The target was the cell envelope integrity TolA C-terminal domain-containing protein from Serratia, possibly just one domain of it.

Target sequence: MAATQLSYPERVHNAVSRELRSPEHARGQRCTISIRLRPDGKLASSKIVRGDAPLCAAASAAVQHAQFPPMANATEYALFNAVVLDFVP

Starting nanobody, numbered sequentially along the chain: EVQLVESGGGLVQAGGFLRLSCELRGSIFDNYVAAWFRQAPGKEREFVAGMYRKTYYAEFVKGRFTISRDNAKSTVYLQMSSLKPEDTAIYFCARFHPGRISIGGPSNTYWGRGTQVTVSS

The two are predicted to dock like this:
Amino acid sequence: MAATQLSYPERVHNAVSRELRSPEHARGQRCTISIRLRPDGKLASSKIVRGDAPLCAAASAAVQHAQFPPMANATEYALFNAVVLDFVP
Amino acid sequence: EVQLVESGGGLVQAGGFLRLSCELRGSIFDNYVAAWFRQAPGKEREFVAGMYRKTYYAEFVKGRFTISRDNAKSTVYLQMSSLKPEDTAIYFCARFHPGRISIGGPSNTYWGRGTQVTVSS
């Protein structure tokens, strides 16, 4: 119910999932994207590490459009500023 | 199946101390963050303490709490001292992977059911 019961990684998961439009026949495809986030939640960088091209195109778009929440404090930043996203449609 | 079981909560007077325990039943990878969160009635769940490569504490802790662990018992502790009525909350332990998130798969975050801490004035 309330978003405040979610940890920061769960919020990142939801932000990206909301934007993901998987291509047709994406089951079994994989994509791995490495991202860096700023303390205000803005995307600092992203890089496709590996994966299937159709899914990675969709995953990259989702990452670019996602609205990540700002980090509440320096501790959240230290723990969550660098994340590897594994897309498993 | 992974299960986190908290214990050690209770009623304590202001200025007192408690040690909370969080036992992991099941298996997860060693590189998960162990963390404590709390939620007071009508308020948002908030981070209290975490342990990964080093220990991390919320500012309101101000040196009063210490997170530690005993890997042989698969247990993480929160030693609380100088307790205040404002610390009254349900305390939850959590394990999550700080550097890896699955999109489209199951969540990599595990939560306990919580243990009540009540600090009377």
């Amino acid at each position: 119910m309330a978003a405040t019961q979610l940890s920061y990684p769960e919020r990142v998961h939801n932000a990206v999932s909301r934007e993901l439009r998987s291509p047709e026949h994406a089951r079994g495809q994989r994509c791995t994207i490495s991202i860096r986030l700023r303390p205000d939640g803005k995307l600092a960088s992203s890089k496709i590490v590996r994966g299937d091209a159709p899914l990675c195109a969709a995953a990259s778009a989702a990452v670019q459009h996602a609205q990540f929440p700002p980090m509440a404090n320096a501790t959240e930043y230290a723990l969550f500023n660098a994340v590897v996203l594994d897309f498993v449609p | 199946e992974v299960q986190l079981v908290e214990s050690g909560g209770g009623l304590v007077q202001a200025g007192g101390f408690l040690r909370l325990s969080c036992e992991l039943r099941g298996s997860i990878f060693d590189n998960y963050v162990a963390a404590w969160f709390r939620q007071a009635p009508g308020k948002e769940r908030e981070f209290v303490a975490g342990m990964y490569r080093k220990t991390y504490y919320a500012e309101f802790v101000k040196g009063r709490f210490t997170i530690s662990r005993d890997n042989a018992k698969s247990t993480v502790y929160l030693q609380m001292s100088s307790l205040k009525p404002e610390d009254t909350a349900i305390y939850f332990c959590a394990r999550f992977h700080p550097g890896r998130i699955s999109i489209g798969g199951p969540s990599n975050t595990y939560w306990g059911r919580g243990t009540q801490v009540t600090v009377s004035s």

Every structure and outcome described here was predicted computationally, and none was tested by experiment.

The first trial combined p.Tyr52Phe in the nanobody's CDR2 with p.Pro98Lys, p.Arg100Ser and p.Ser102Thr in CDR3. The starting design could not be placed reliably on the target, so the original residues had no assignable contacts. The set was predicted to be roughly affinity-neutral. The variant could not be placed either, and the starting design remained the running best.

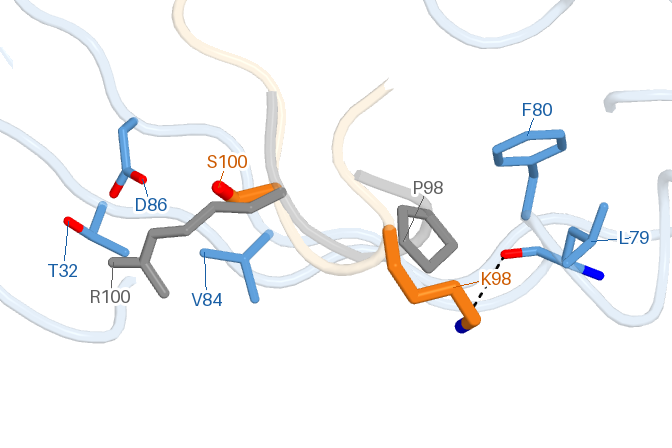
The p.Arg100Ser and p.Pro98Lys sites with target Leu79, Phe80, Val84 and Asp86, showing old side chains in gray, new ones in orange and target residues in blue. In every panel, a dashed line is a polar contact in that particular model; the text counts only contacts that most of the models share.

The second trial paired p.Tyr57Arg in CDR2 with p.Thr109Val in CDR3, again with no known contacts for the old residues. Following these mutations, predicted binding was enhanced, and the variant became the running best. The nanobody now had a defined position, with Val109 against Pro9 and Glu10 of a target helix and Arg57 making no consistent contact. Exchanging threonine's hydroxyl for a methyl group plausibly suited the nonpolar proline ring, although this trial alone could not separate the two mutations.

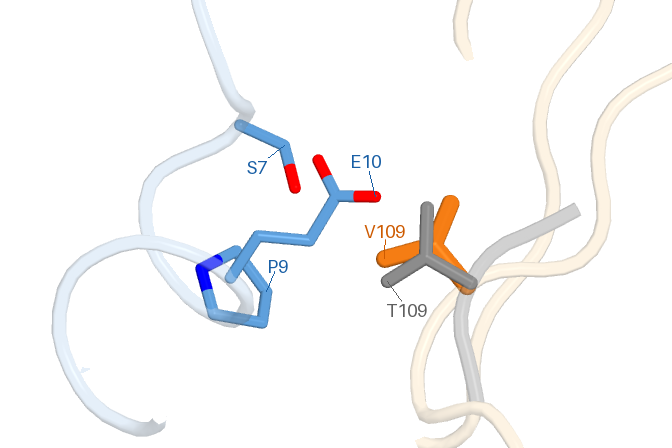
The p.Thr109Val site with target Ser7, Pro9 and Glu10.

Next came p.Ile101Pro in CDR3. The isoleucine lay between target helix residues Pro9, Val12 and His13 and strand residues Val83 and Leu85, while its backbone hydrogen-bonded to that of target Val84 and Asp86. For this variant, computed affinity declined sharply, and it was discarded. No reliable binding mode remained. Proline lacks an amide hydrogen and fits poorly in a strand, so it probably disrupted backbone pairing as well as hydrophobic packing.

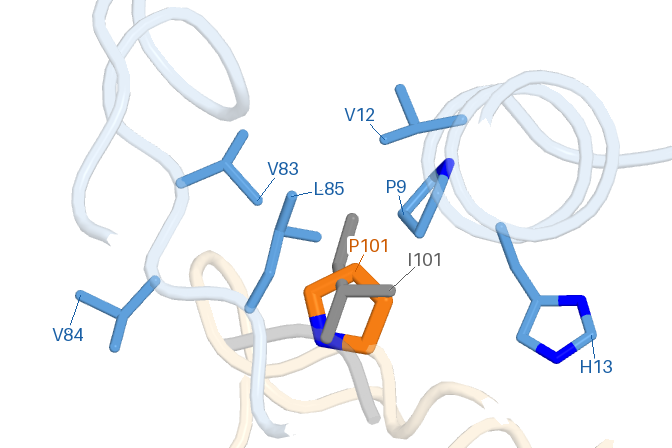
The p.Ile101Pro site with target Pro9, Val12, His13, Val83, Val84 and Leu85.

The mutation p.Arg100Val replaced a CDR3 arginine that rested on target Val84 and formed a salt bridge with Asp86, close to the target's own Arg50. It was predicted to be about affinity-neutral and was not kept. Valine only grazed Val84 and Asp86. The salt bridge thus seemed dispensable, perhaps because losing it also relieved repulsion from Arg50.

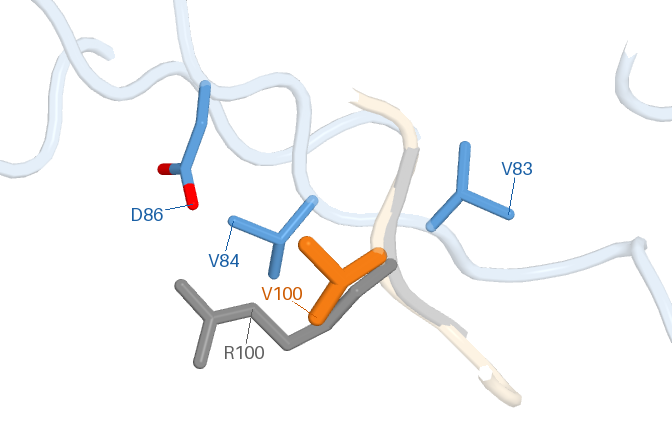
The p.Arg100Val site with target Val83, Val84 and Asp86.

Further along CDR3, p.Gly105Leu altered a glycine that just brushed target Val88. Following this mutation, modelled binding was reduced, and the glycine stayed. The variant had no dependable placement, possibly because the loop needed glycine's flexibility or had no room for leucine.

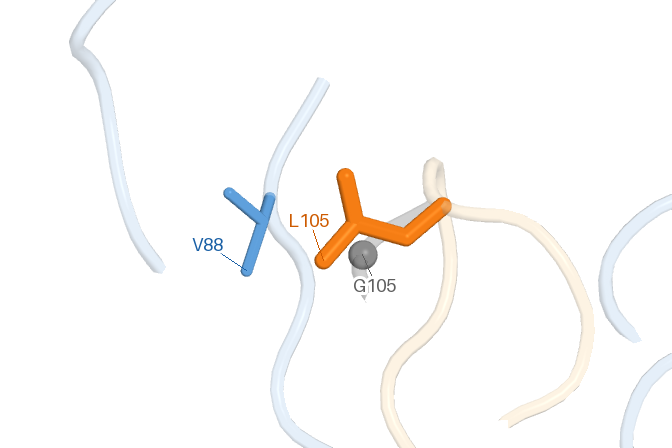
The p.Gly105Leu site with target Val88.

With p.Arg57Tyr, a CDR2 arginine that had no lasting contact with the target reverted to the starting residue. For this variant, predicted affinity improved, making it the running best. Tyr57 had no lasting contact either, so the interface did not explain the gain. The design now differed from the start only by p.Thr109Val, however, which tied the earlier improvement to the valine.

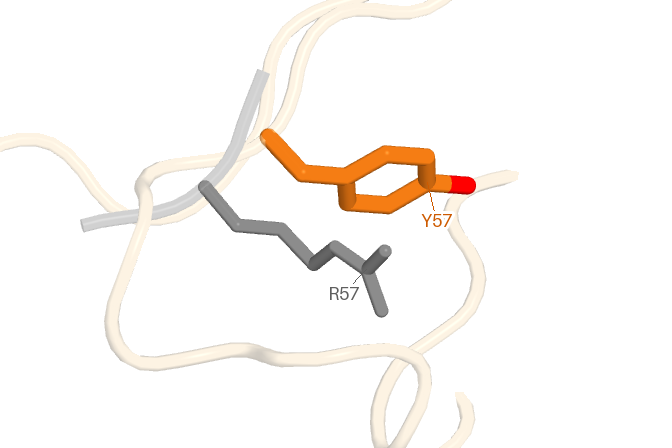
The p.Arg57Tyr site, with no target residue near enough to draw.

The next trial, p.Gly104Ser, changed a CDR3 glycine in light contact with target His13 and Val88. It was computed to be affinity-reducing and was set aside. Ser104 hydrogen-bonded to the Val88 backbone, but the neighbouring binder residue Ile103 lost its own backbone bond to Val88 and its packing against His13. Instead, Ile103 bonded to His13 through its backbone and leaned on target Leu85. In this version of the loop, the rearrangement apparently cost more than it returned.

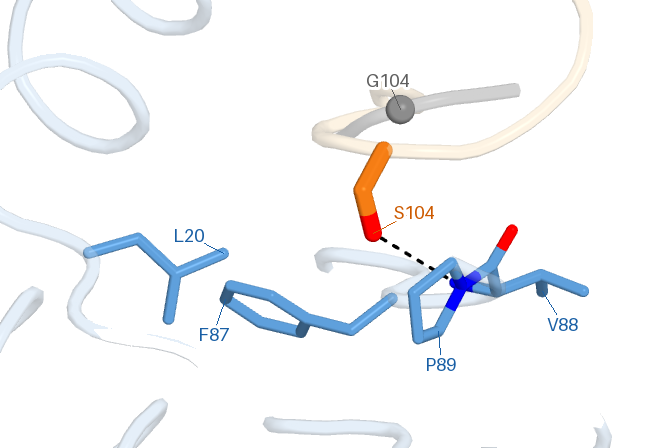
The p.Gly104Ser site with target Leu20, Phe87, Val88 and Pro89.

In CDR2, p.Ala58Gly removed the methyl group from a residue with no persistent target contact. Following the mutation, predicted binding was reduced, so alanine was retained. Glycine did not engage the target either. The contacts offered no explanation, though a looser nanobody backbone was one possibility.

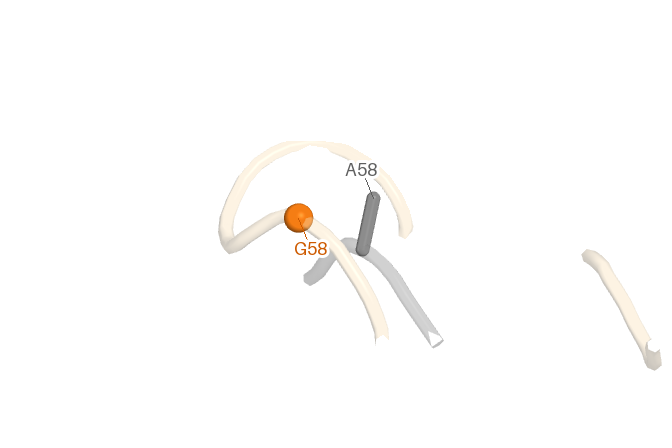
The p.Ala58Gly site, with no target residue within drawing range.

The mutations p.Gly99Gln and p.Gly104Ser were then tried together in CDR3. Gly99 made main-chain hydrogen bonds with target Leu79 and Val84, while Gly104 skimmed His13 and Val88. For the double variant, expected affinity declined steeply, and neither change was adopted. The complex could no longer be modelled with confidence. Since the serine alone had done less harm, glutamine probably added to the damage by crowding a spot where the two backbones approached closely.

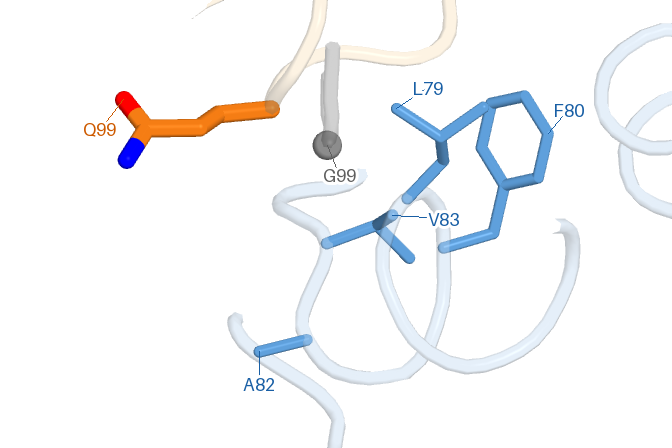
The p.Gly99Gln site with target Leu79, Phe80, Ala82 and Val83.

The mutation p.Ile103Asp replaced a CDR3 isoleucine that nestled against target His13, Val16 and Phe87 and paired its backbone with Asp86 and Val88. It was predicted to be strongly affinity-reducing and was dropped. The nanobody lost its defined position, most likely because a carboxylate is costly to strip of water and press against a largely hydrophobic patch.

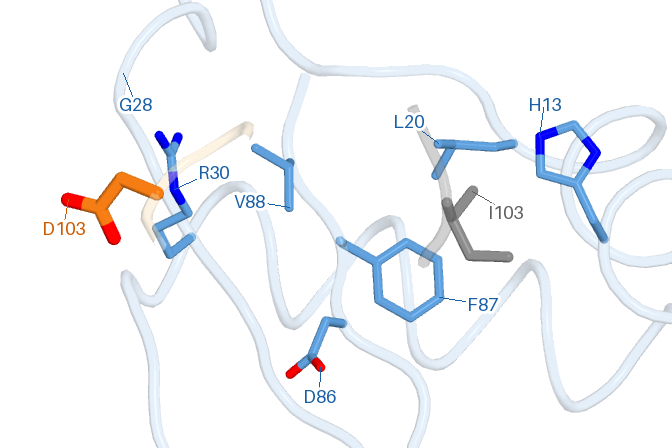
The p.Ile103Asp variant laid onto the earlier design's pose, with target His13, Leu20, Asp86, Phe87 and Val88.

Another CDR3 trial joined p.Phe96Gly with p.Arg100Asp. Phe96 sat against target Pro9, Leu79 and Phe80, and Arg100 contacted target Val84 and Asp86. Following the pair, computed binding was greatly reduced, and the running best stood. No trustworthy arrangement emerged. Glycine would have removed the aromatic packing, and aspartate could have repelled Asp86, but their shares of the loss could not be separated.

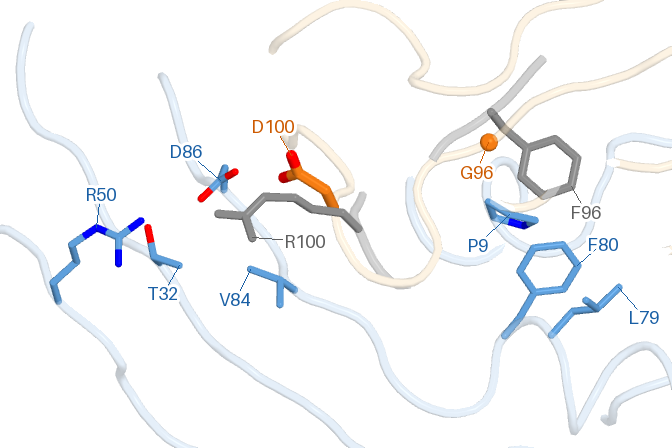
The p.Arg100Asp and p.Phe96Gly sites with target Pro9, Arg50, Leu79, Phe80, Val84 and Asp86.

In p.Ser102Glu, the residue replaced was a CDR3 serine that made glancing contact with target His13, Asp86 and Val88. For this variant, modelled affinity declined, and serine was kept. Glu102 lay against Val88, while binder Gly105 gained a backbone hydrogen bond to His13 and binder Ser107 settled against the same histidine. These additions may have been outweighed by placing a negative charge near Asp86.

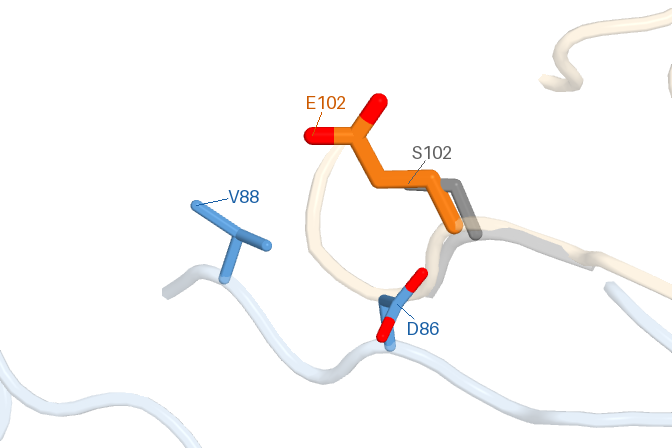
The p.Ser102Glu site with target Asp86 and Val88.

Then p.Asn108Glu changed a CDR3 asparagine that only just reached target Pro9 and His13. The prediction classed it as affinity-reducing, and it was not carried forward. Glutamate held no stable contact with the target. Repulsion from Glu10 on that same target helix was a conceivable cause, as was the loss of asparagine's light contacts.

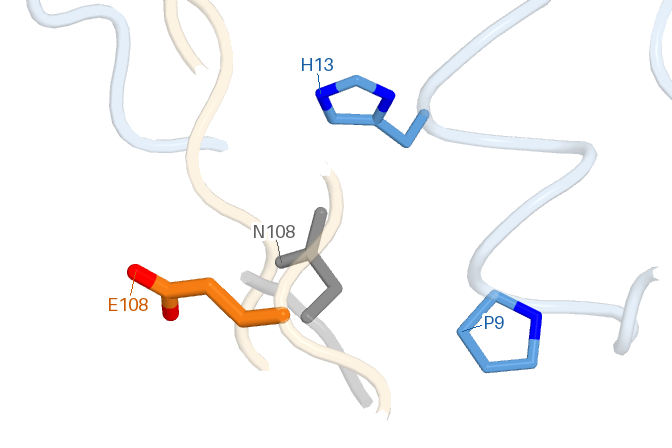
The p.Asn108Glu site with target Pro9 and His13.

The mutation p.Ile101Leu returned to the isoleucine lodged between Pro9, Val12 and His13 of the target helix and Val83 and Leu85 of the strand. Following this change, predicted binding was severely reduced, and isoleucine stayed. The variant found no convincing position on the target. Leucine matches isoleucine in size and is similarly hydrophobic, so the site seemed to select for shape, perhaps along with the preference of beta-branched residues for strand geometry. Proline had offered neither.

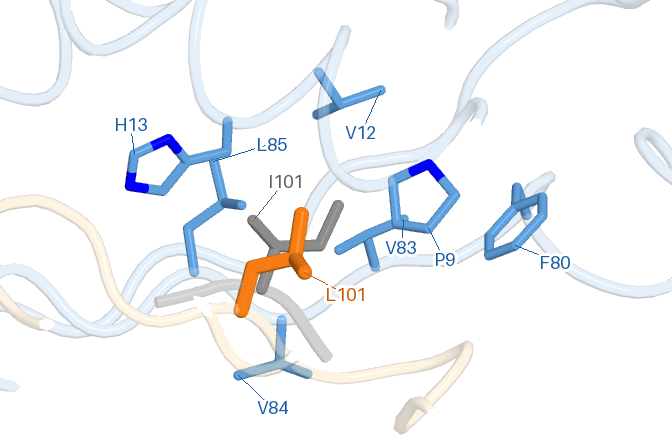
The p.Ile101Leu site with target Pro9, Val12, His13, Phe80, Val83 and Leu85.

Next, p.Phe96Pro replaced the CDR3 ring that contacted target Pro9, Leu79 and Phe80. For this variant, computed affinity fell a long way, and it was rejected. Its placement was too uncertain to read contacts from. Proline probably could not fill the space left by the phenyl ring, and it may also have distorted the base of the loop.

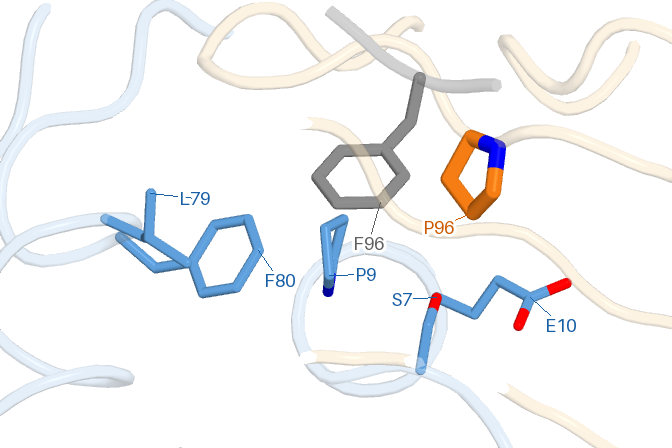
The p.Phe96Pro site with target Ser7, Pro9, Glu10, Leu79 and Phe80.

At the same position, p.Phe96Trp put a larger aromatic group where phenylalanine met target Pro9, Leu79 and Phe80. It was predicted to be affinity-reducing, though less so than proline, and was not retained. Tryptophan kept Pro9 and Phe80 but lost Leu79. An aromatic ring appeared to preserve the binding mode, with phenylalanine the closer fit.

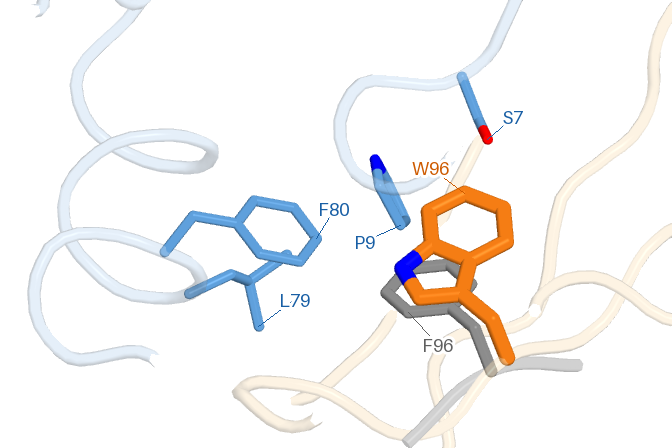
The p.Phe96Trp site with target Ser7, Pro9, Leu79 and Phe80.

One residue along, p.His97Arg exchanged a CDR3 histidine that lightly touched target Phe80. Following this mutation, modelled binding was enhanced, and Arg97 entered the running best. Arginine made the same marginal contact with Phe80, leaving the gain unexplained by the interface.

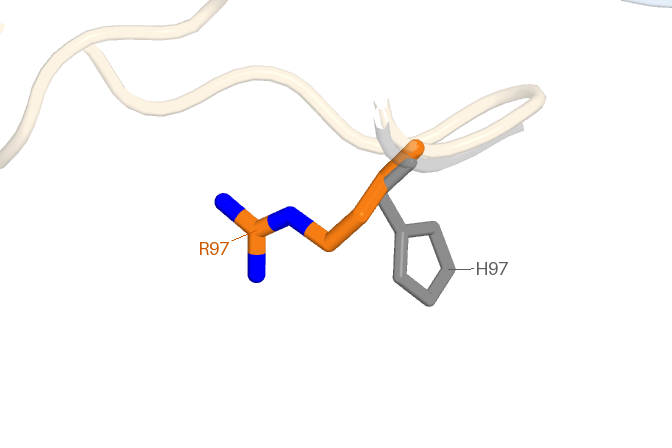
The p.His97Arg site, with no target residue close enough to be shown.

In CDR1, p.Phe29Asp replaced a phenylalanine that had no regular contact with the target. For this variant, predicted affinity declined heavily, and the mutation was discarded. Aspartate made no regular contact either, so any cause was presumably indirect. A hydrophobic residue in this part of CDR1 often anchors the loop to the nanobody's core, a role that a charged group would fill poorly.

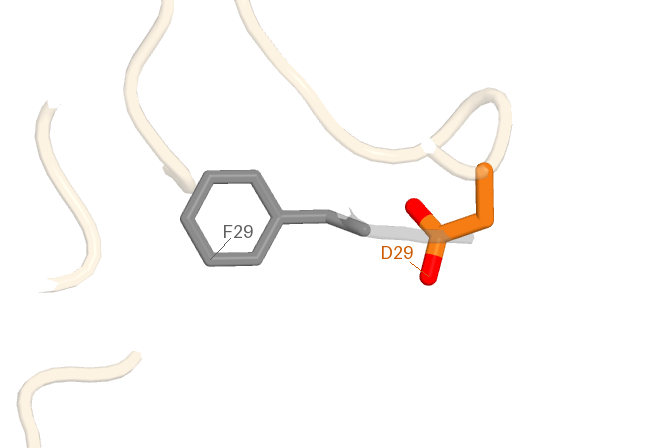
The p.Phe29Asp site, with no target residue near enough to appear.

The next trial combined p.Ala34Met in CDR1 with p.Pro98Lys, p.Gly104Ser and p.Pro106Arg in CDR3. Ala34 and Pro106 had no sustained target contacts, Pro98 grazed target Leu79 and Phe80, and Gly104 brushed target His13 and Val88. The set was predicted to be affinity-enhancing, and all four mutations were kept. Lys98 now rested against Leu79, presumably through its aliphatic stem, while Ser104 lay against Val88 and hydrogen-bonded to His13 through its backbone. Met34 and Arg106 formed no sustained contacts. No single mutation could be credited. Ser104 had been unfavorable alone, so either its new surroundings accommodated it differently or the other changes outweighed its cost.

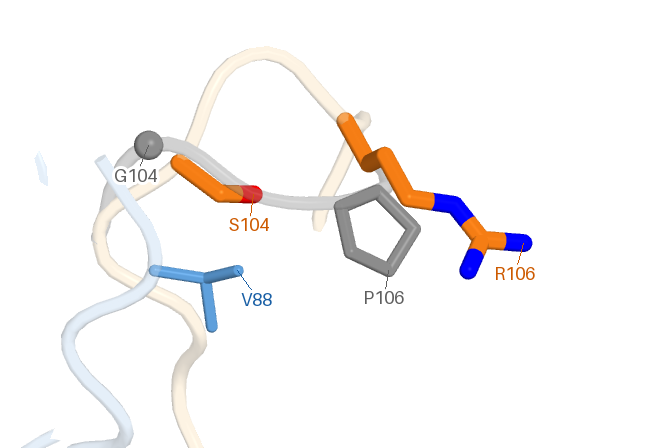
The p.Gly104Ser and p.Pro106Arg sites with target Val88.

That variant was the best overall, carrying p.Ala34Met, p.His97Arg, p.Pro98Lys, p.Gly104Ser, p.Pro106Arg and p.Thr109Val. Its predicted binding was far better than that of the starting design, and its interface was modelled with confidence.

Final nanobody sequence: EVQLVESGGGLVQAGGFLRLSCELRGSIFDNYVMAWFRQAPGKEREFVAGMYRKTYYAEFVKGRFTISRDNAKSTVYLQMSSLKPEDTAIYFCARFRKGRISISGRSNVYWGRGTQVTVSS

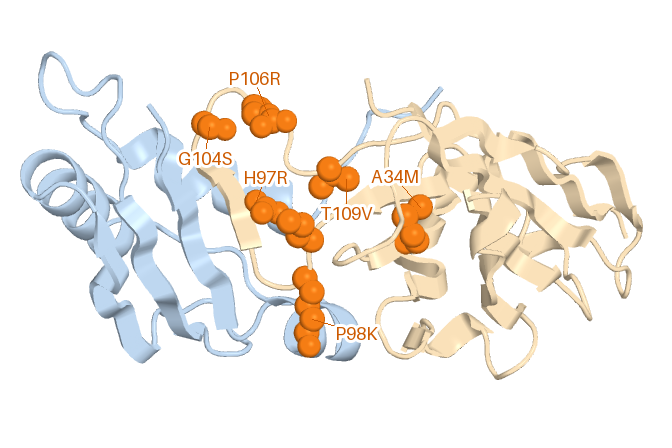
The whole final complex, with the target in pale blue, the nanobody in pale orange and the side chains that differ from the start as orange spheres.

Against this target, the predictions favored a CDR3 that ran alongside the target's strand, with the backbone of binder Gly99, Ile101 and Ile103 hydrogen-bonded to that of target Leu79, Val84, Asp86 and Val88. The two isoleucines filled the hydrophobic surface between helix and strand, and at position 101 even leucine was no substitute. Phenylalanine was preferred at binder position 96, against target Pro9, Leu79 and Phe80, and valine was preferred to threonine at 109, against target Pro9 and Glu10. Glycine was favored at binder position 105 and probably at 99, whereas position 100 accepted valine about as well as the salt-bridging arginine.

Around that core, binder Val33, Phe47, Tyr56 and Lys98 covered the target helix bearing Thr75, Ala78 and Leu79. In the nanobody framework, Glu44 and Arg45 met target Gln5, and Trp111 met target Ser7 and Glu10, though none of these outer contacts was tested alone. The predictions also favored binder Phe29, Tyr57, Ala58 and Arg97 despite little or no target contact, and Ser104 appeared in an improved design only in combination. They argued against proline at binder positions 96 and 101, against acidic side chains at 29, 102, 103 and 108, and against assuming that an added contact would help.